# Minibinder mutations against a DUF1176 domain-containing protein

The target is a DUF1176 domain-containing protein from Aurantimonadaceae.

Target sequence: MTIRRSVFLTLAALAPLALQALPARAIDQTLPSAEEPAAEDDYMDDRSTPEQLVRSLYNAINRHEYLRAWSYFSEDSGRPDFETFAKGYETTGGVRLKLGEPTSDGAAGSIYTSVPTVIEATGTDGAVRVFTGCYVTRFVQPANQATPPFVPLQIDKSTLRPARTKFDETSGDCPAGGE

Starting binder sequence: MTVKEYQRELIEAFRNKDKAKAAELIEEMRKEHPEKAILTRQIEKTMRGEGDDSELLITLLKLLIKQ

Co-folded model of the target and the binder:
Amino acid sequence: MTIRRSVFLTLAALAPLALQALPARAIDQTLPSAEEPAAEDDYMDDRSTPEQLVRSLYNAINRHEYLRAWSYFSEDSGRPDFETFAKGYETTGGVRLKLGEPTSDGAAGSIYTSVPTVIEATGTDGAVRVFTGCYVTRFVQPANQATPPFVPLQIDKSTLRPARTKFDETSGDCPAGGE
Amino acid sequence: MTVKEYQRELIEAFRNKDKAKAAELIEEMRKEHPEKAILTRQIEKTMRGEGDDSELLITLLKLLIKQ
């Protein structure tokens, strides 16, 4: 009991537990941004909400997992073929993402959700480009999916365009006629 | 080997969960078929990925021989 006295075990426990209690947050605080944190993003594949779907898209892009990124777009979205899609990101070093408040509407047995979106793409040459616009997601309601394969939440439309303002000053823009 | 022969061997390796064989095939195909570099890299990324992406992997393997 005395050898396990709180004062010394607290100090010794604080030393080892303080090392264990040095959370990843404190370590992350010291990491330089030049280490390209976007290339080391933790894996994220979350189709549960429109916002998480868009976050998962750019997670895949930042991880260079271009088939997963491509798979989030429906065939009807106007997505290019896979190799063209992947080539289009060849010179992209990383992407930052900012989402606005989504709005939803039902149409023809689906729920469409408009997600105001801003991205900042940093090229492999260091050039920074900001894009603004909208992702529209589609969820076909279960009553309209009687047979396999079942269709998960997908991106139905994207309308991103170059922004004239910096990332922090730019807002996403979903037109009223977004479907 | 041809791209179609690599596709067949990769399907077999994945079916058998033979990661060592799959990695060997990917490395060989990368050297012999540089025109497939985008697909080869994406197959490798998917194989090493944290998710169970069997459907994506099958899609990539089908794309190898699509003209």
């Amino acid at each position: 009991m005395t050898i396990r006295r709180s004062v010394f075990l607290t100090l010794a426990a604080l030393a080892p537990l303080a090392l264990q209690a040095l959370p990843a947050r404190a370590i992350d605080q010291t990491l330089p941004s030049a280490e390209e944190p976007a290339a080391e993003d933790d894996y994220m594949d979350d189709r549960s909400t429109p916002e998480q779907l868009v976050r998962s898209l750019y997670n895949a892009i930042n991880r260079h997992e271009y088939l997963r990124a491509w798979s989030y777009f429906s065939e009807d979205s106007g997505r290019p073929d896979f190799e063209t899609f992947a080539k289009g990101y060849e010179t992209t070093g990383g992407v930052r993402l900012k989402l606005g408040e989504p709005t939803s509407d039902g149409a023809a047995g689906s729920i469409y959700t408009s997600v105001p979106t801003v991205i900042e793409a940093t090229g492999t040459d260091g050039a920074v480009r900001v894009f603004t616009g909208c992702y529209v997601t589609r969820f076909v309601q279960p009553a309209n999916q009687a047979t396999p394969p079942f269709v998960p939440l997908q991106i139905d439309k994207s309308t991103l365009r170059p922004a004239r303002t910096k990332f922090d000053e730019t807002s996403g823009d979903c037109p009223a006629g977004g479907e | 080997m041809t791209v179609k022969e690599y596709q067949r061997e990769l399907i077999e390796a994945f079916r058998n969960k033979d990661k060592a064989k799959a990695a060997e095939l990917i490395e060989e195909m990368r050297k012999e078929h540089p025109e497939k570099a985008i697909l080869t890299r994406q197959i490798e990324k998917t194989m090493r990925g944290e998710g169970d992406d069997s459907e994506l992997l099958i899609t990539l393997l089908k794309l190898l021989i699509k003209q």

All structures and binding outcomes here are computed predictions, not measurements.

Candidate 1. K36H + L60I ranks far higher than the starting binder. The binder's loop residue K36 has no stable contact, whereas H36 hydrogen-bonds to target E83, plausibly adding an anchor. In helix 4, L60 lies against target L67 and F82, and I60 against L67 and S71. The pose shifts: binder Q42 gains target L67 and L64 gains W70, while binder L56, T59 and L63 lose contacts. Neither mutation can be credited alone. This becomes the parent sequence.

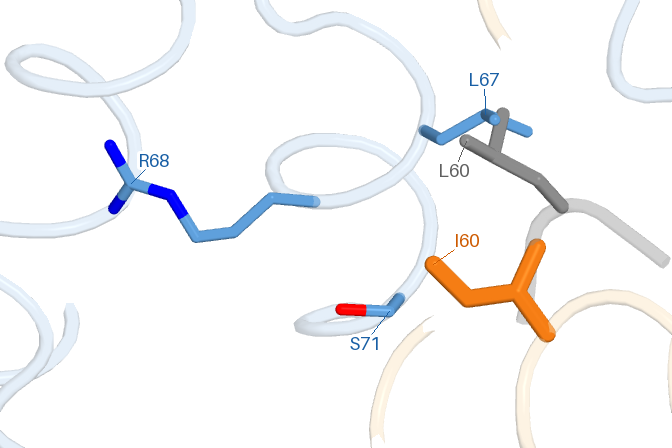
L60I near target L67, R68 and S71, with the old binder overlaid on the new pose (old side chain gray, new orange, target blue). Only one of the repeated predictions is pictured each time, with dashes for its possible hydrogen bonds; the text follows the consensus of the predictions, so the two can differ.

Candidate 2. I38Y + L39F is a much poorer predicted binder. In the parent's helix 3, I38 meets target K87, and L39 rests on F82 and E83. The candidate has no reliable placement, perhaps because two aromatic rings are too bulky here. Both mutations are dropped.

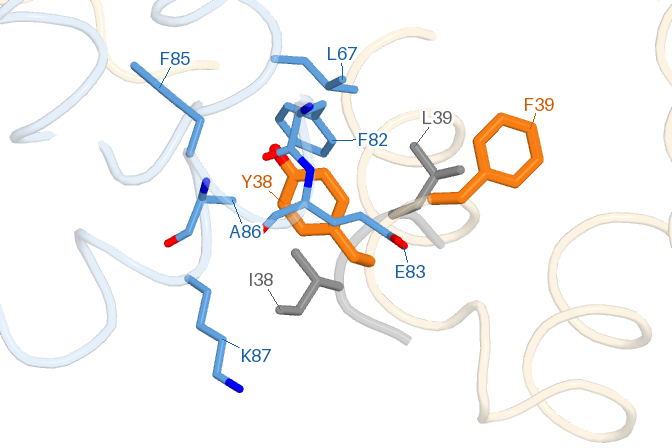
I38Y + L39F overlaid on the parent pose near target F82, E83 and K87.

Candidate 3. I38L + Q42R is predicted to bind far worse and is discarded. The parent's Q42 hydrogen-bonds to the backbone of target H64 and Y66 while nestling against Y66, L67 and F82. Arginine is longer, charged and unable to accept hydrogen bonds, which may explain why no dependable pose emerges. The subtler change beside target K87 could also contribute.

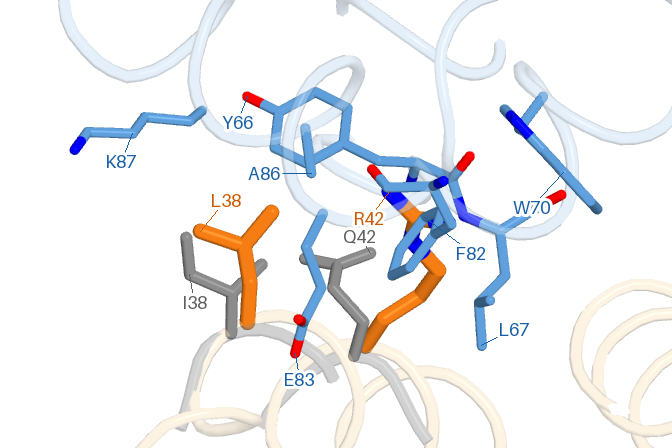
I38L + Q42R overlaid on the parent pose near target Y66, L67, F82 and K87.

Candidate 4. H36R + Q42N also ranks far lower, with its position on the target unresolved. Asparagine keeps the amide but may be too short to reach the target backbone. Arginine could in principle pair with target E83, but it replaces a histidine already bonded there. Either change could be responsible, and neither is kept.

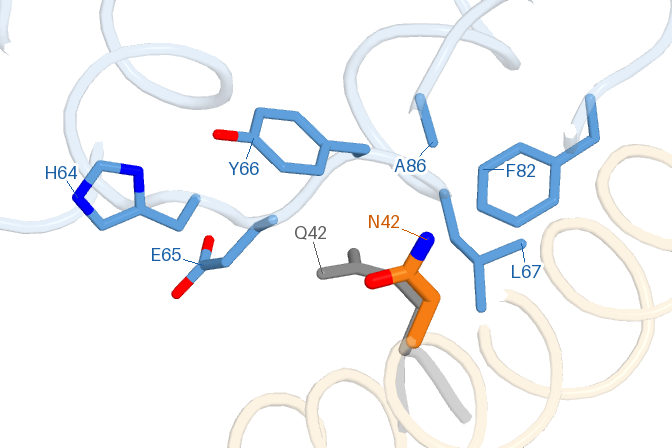
Q42N overlaid on the parent pose near target H64, Y66 and F82.

Candidate 5. E9A + K21R is expected to help and joins the parent sequence. These positions, in binder helices 1 and 2, have no lasting target contact before or after, so contacts do not explain the gain. An effect on the binder's own fold is possible.

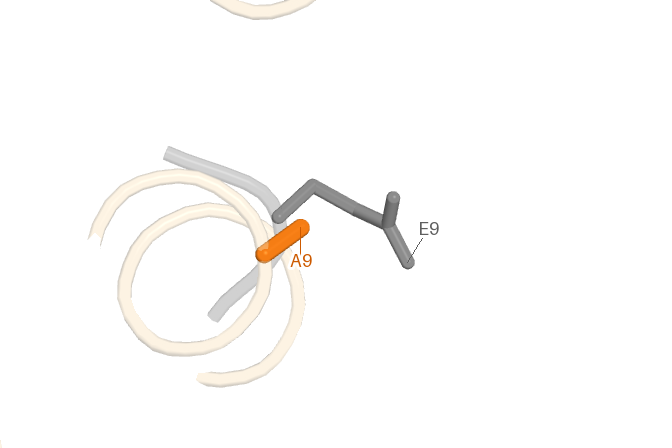
E9A, with no target residue close enough to draw.

Candidate 6. I43D + L56Y is expected to hurt badly. In the parent, I43 of helix 3 only grazes target L67, and L56 of helix 4 brushes target Y43 and R68. The candidate finds no convincing pose. A charge beside the hydrophobic L67, or a large ring in a tight space, could be the cause. The parent stands.

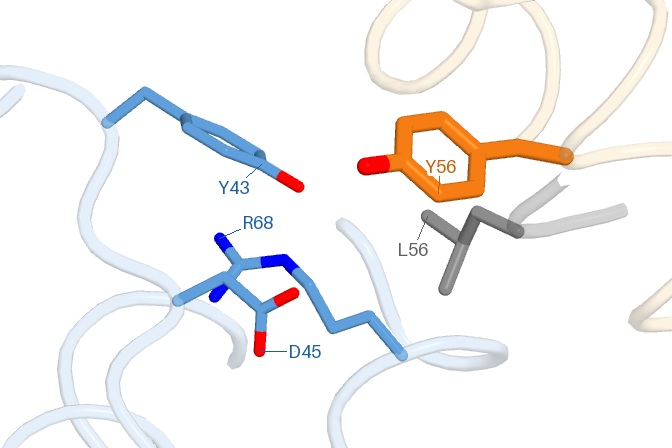
L56Y overlaid on the parent pose near target Y43, D45 and R68.

Candidate 7. T46L is a better predicted binder. Threonine in helix 3 hardly reaches target L67, but leucine settles against it, and binder L64 now meets L67 too. The longer, nonpolar side chain probably completes a hydrophobic cluster around that target residue. L46 is carried forward.

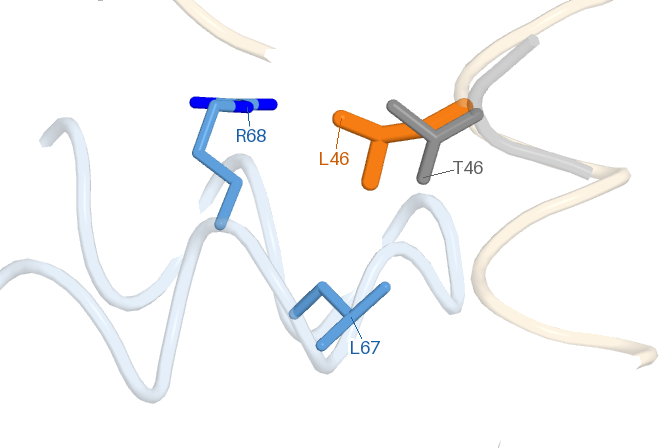
T46L near target L67 and R68.

Candidate 8. L64Q ranks far below the parent sequence. Leucine in helix 4 spans target L67, W70 and F82, while glutamine retains only W70. Binder L63 also loses target S71, and K66 loses E75. A polar amide appears to suit this hydrophobic patch poorly, so L64 stays.

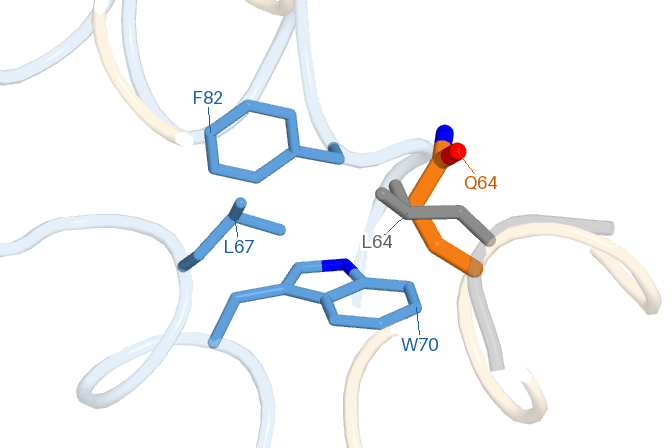
L64Q near target L67, W70 and F82.

Candidate 9. G49I + E50K is predicted to bind better. Glycine at the end of helix 3 offers no side chain, whereas I49 lies against target Y43 and E65, likely covering unused surface. Position 50 touches Y43 with either charge. Binder K45 adds a hydrogen bond to the target H64 backbone, although I60 loses S71. Both mutations enter the parent sequence.

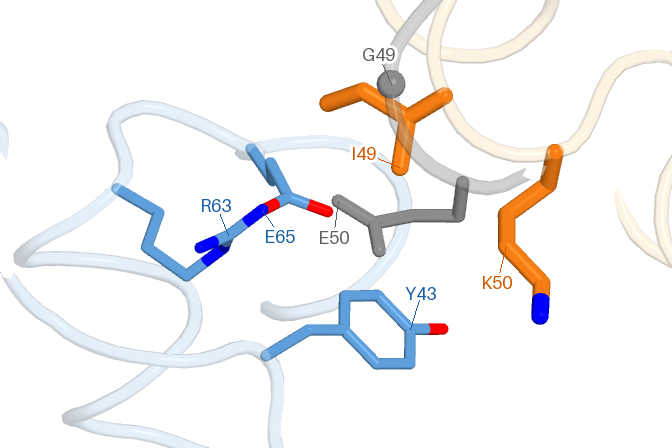
G49I + E50K near target Y43, R63 and E65.

Candidate 10. I49N + L63H ranks much lower and is set aside. N49 hydrogen-bonds to target E65 but gives up Y43. In helix 4, H63 keeps target W70 but loses S71, which binder I60 regains. Binder K45 loses its bond to the H64 backbone. The new hydrogen bond seemingly cannot offset the lost nonpolar contact, though the two mutations' effects are not separable.

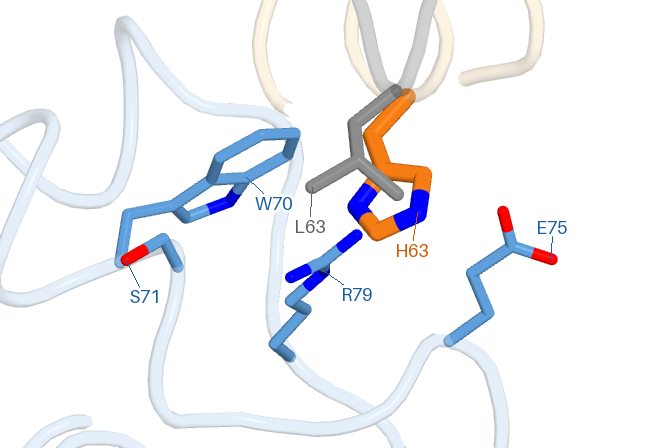
L63H near target W70, S71, E75 and R79.

Candidate 11. I49R + I60L is a poorer predicted binder. R49 still touches target Y43, but leaves E65 and brings a positive charge close to target R63, a likely repulsion. L60 meets target L67 as I60 does. Binder Q42 loses L67, K45 loses its H64 hydrogen bond and K50 loses Y43. The parent keeps both isoleucines.

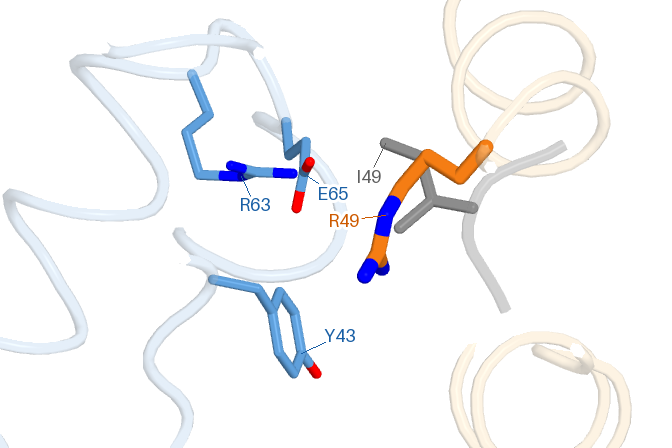
I49R near target Y43, R63 and E65.

Candidate 12. K45L + I49P is predicted to bind much worse. In helix 3, K45 hydrogen-bonds to the backbone of target R63 and H64 and runs alongside H64 and E65. Leucine cannot make those bonds and only skims H64. Proline loses both of I49's contacts and may distort the helix end. A new salt bridge from binder R48 to target E65 and a restored contact from I60 to S71 do not compensate. Neither mutation is retained.

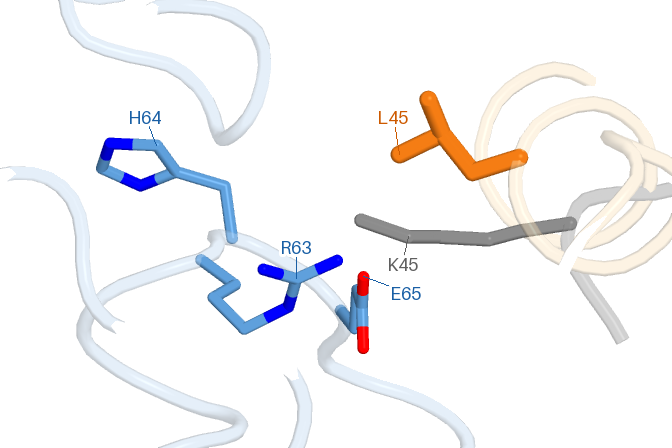
K45L near target R63, H64 and E65.

Candidate 13. K50M is expected to hurt severely and is dropped. Lysine rests against target Y43, while the methionine version has no trustworthy pose. Losing one contact hardly explains so large an effect, but this position may prefer a charged side chain.

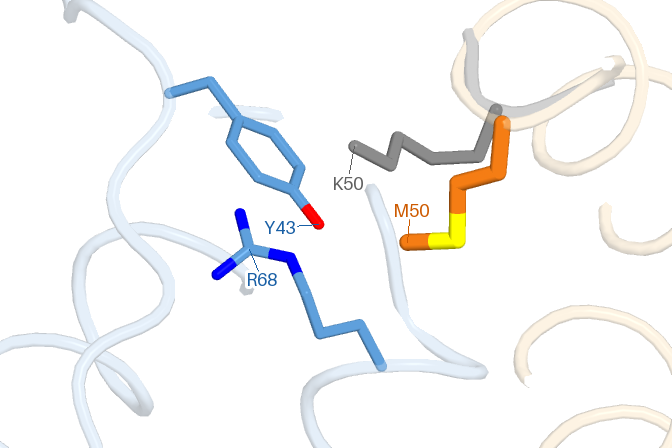
K50M overlaid on the parent pose near target Y43 and R68.

Candidate 14. K50E ranks about level with the parent sequence, which stays unchanged. E50 has no stable target contact. Binder K45 loses its side-on contact with target H64 and K66 loses E75, while L56 gains R68 and I60 gains S71. Either charge is therefore tolerated, and position 50 need not touch Y43. Because this reverses E50K, it points to G49I as the source of the gain in candidate 9.

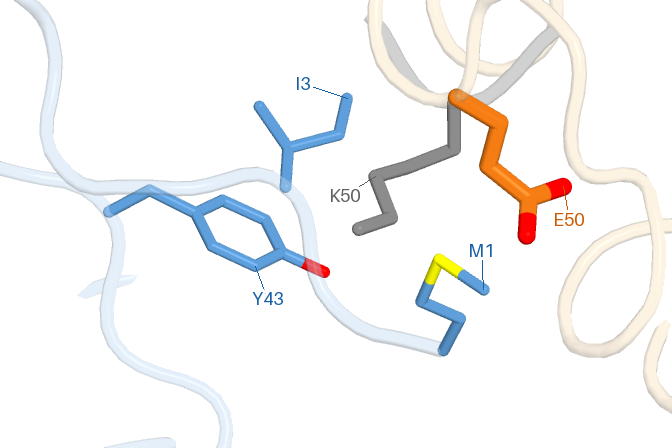
K50E near target M1, I3 and Y43.

Candidate 15. L39Y + K45Y ranks far lower, and its binding mode is uncertain. Tyrosine at 39 may crowd target F82 and E83, as suspected for phenylalanine. At 45, a rigid ring is unlikely to reproduce lysine's bonds to the target R63 and H64 backbone. Both changes are discarded.

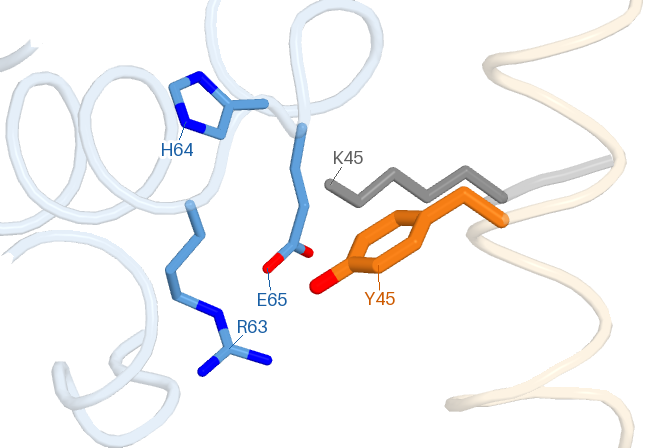
K45Y overlaid on the parent pose near target R63, H64 and E65.

Candidate 16. K45R + L64I is predicted to bind about as well as the parent. R45 preserves both backbone hydrogen bonds and the contacts with target H64 and E65, and I64 still spans target L67, W70 and F82. Conserving the chemistry seems sufficient at both sites, but with no gain the parent is kept.

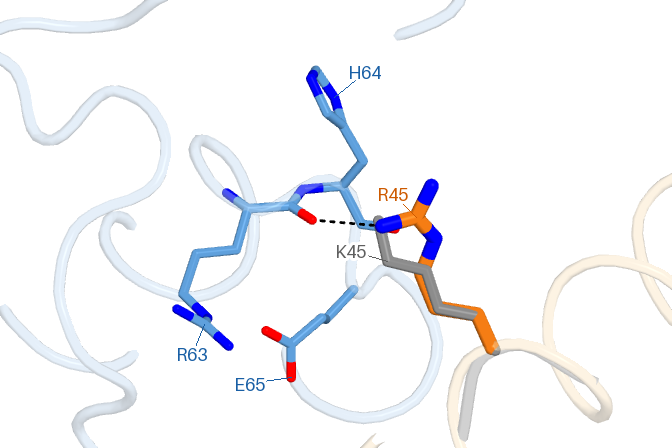
K45R near target R63, H64 and E65.

The best design overall is candidate 9, which carries E9A + K21R + K36H + T46L + G49I + E50K + L60I. It ranks far higher than the starting binder, and its interface is predicted with confidence.

Final binder sequence: MTVKEYQRALIEAFRNKDKARAAELIEEMRKEHPEHAILTRQIEKLMRIKGDDSELLITILKLLIKQ

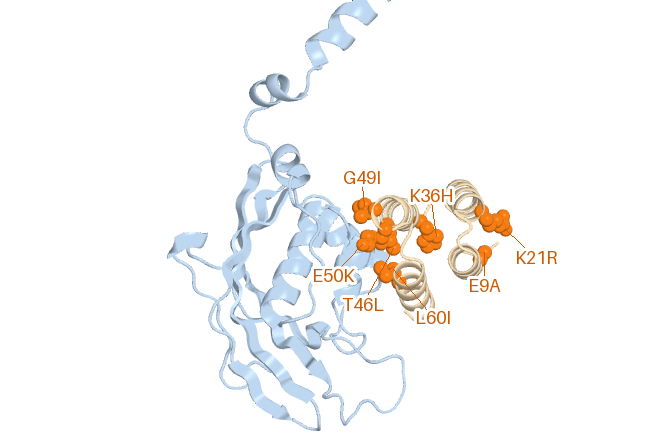
The final complex, with the target pale blue, the binder pale orange and side chains that differ from the start as orange spheres.

The predictions favor aliphatic side chains over the target's L67, W70 and F82 patch, supplied by binder L39, L46, I60, L63 and leucine or isoleucine at 64. Isoleucine at 49 extends this coverage to target Y43 and E65. The target backbone around R63, H64 and Y66 calls for hydrogen-bonding partners with enough reach: glutamine at 42 and lysine or arginine at 45. Around the rim, binder H36 bonds to target E83, K66 forms a salt bridge with E75, and Q67 bonds to the F82 backbone, though the last two are never varied. Position 50 accepts lysine or glutamate.

The clearest changes to avoid are glutamine at 64 and methionine at 50, each tested alone. Paired mutations also argue, less directly, against aromatics at 38, 39, 45 and 56, aspartate at 43, histidine at 63, leucine at 45, replacing H36 or Q42, and asparagine, arginine or proline at 49.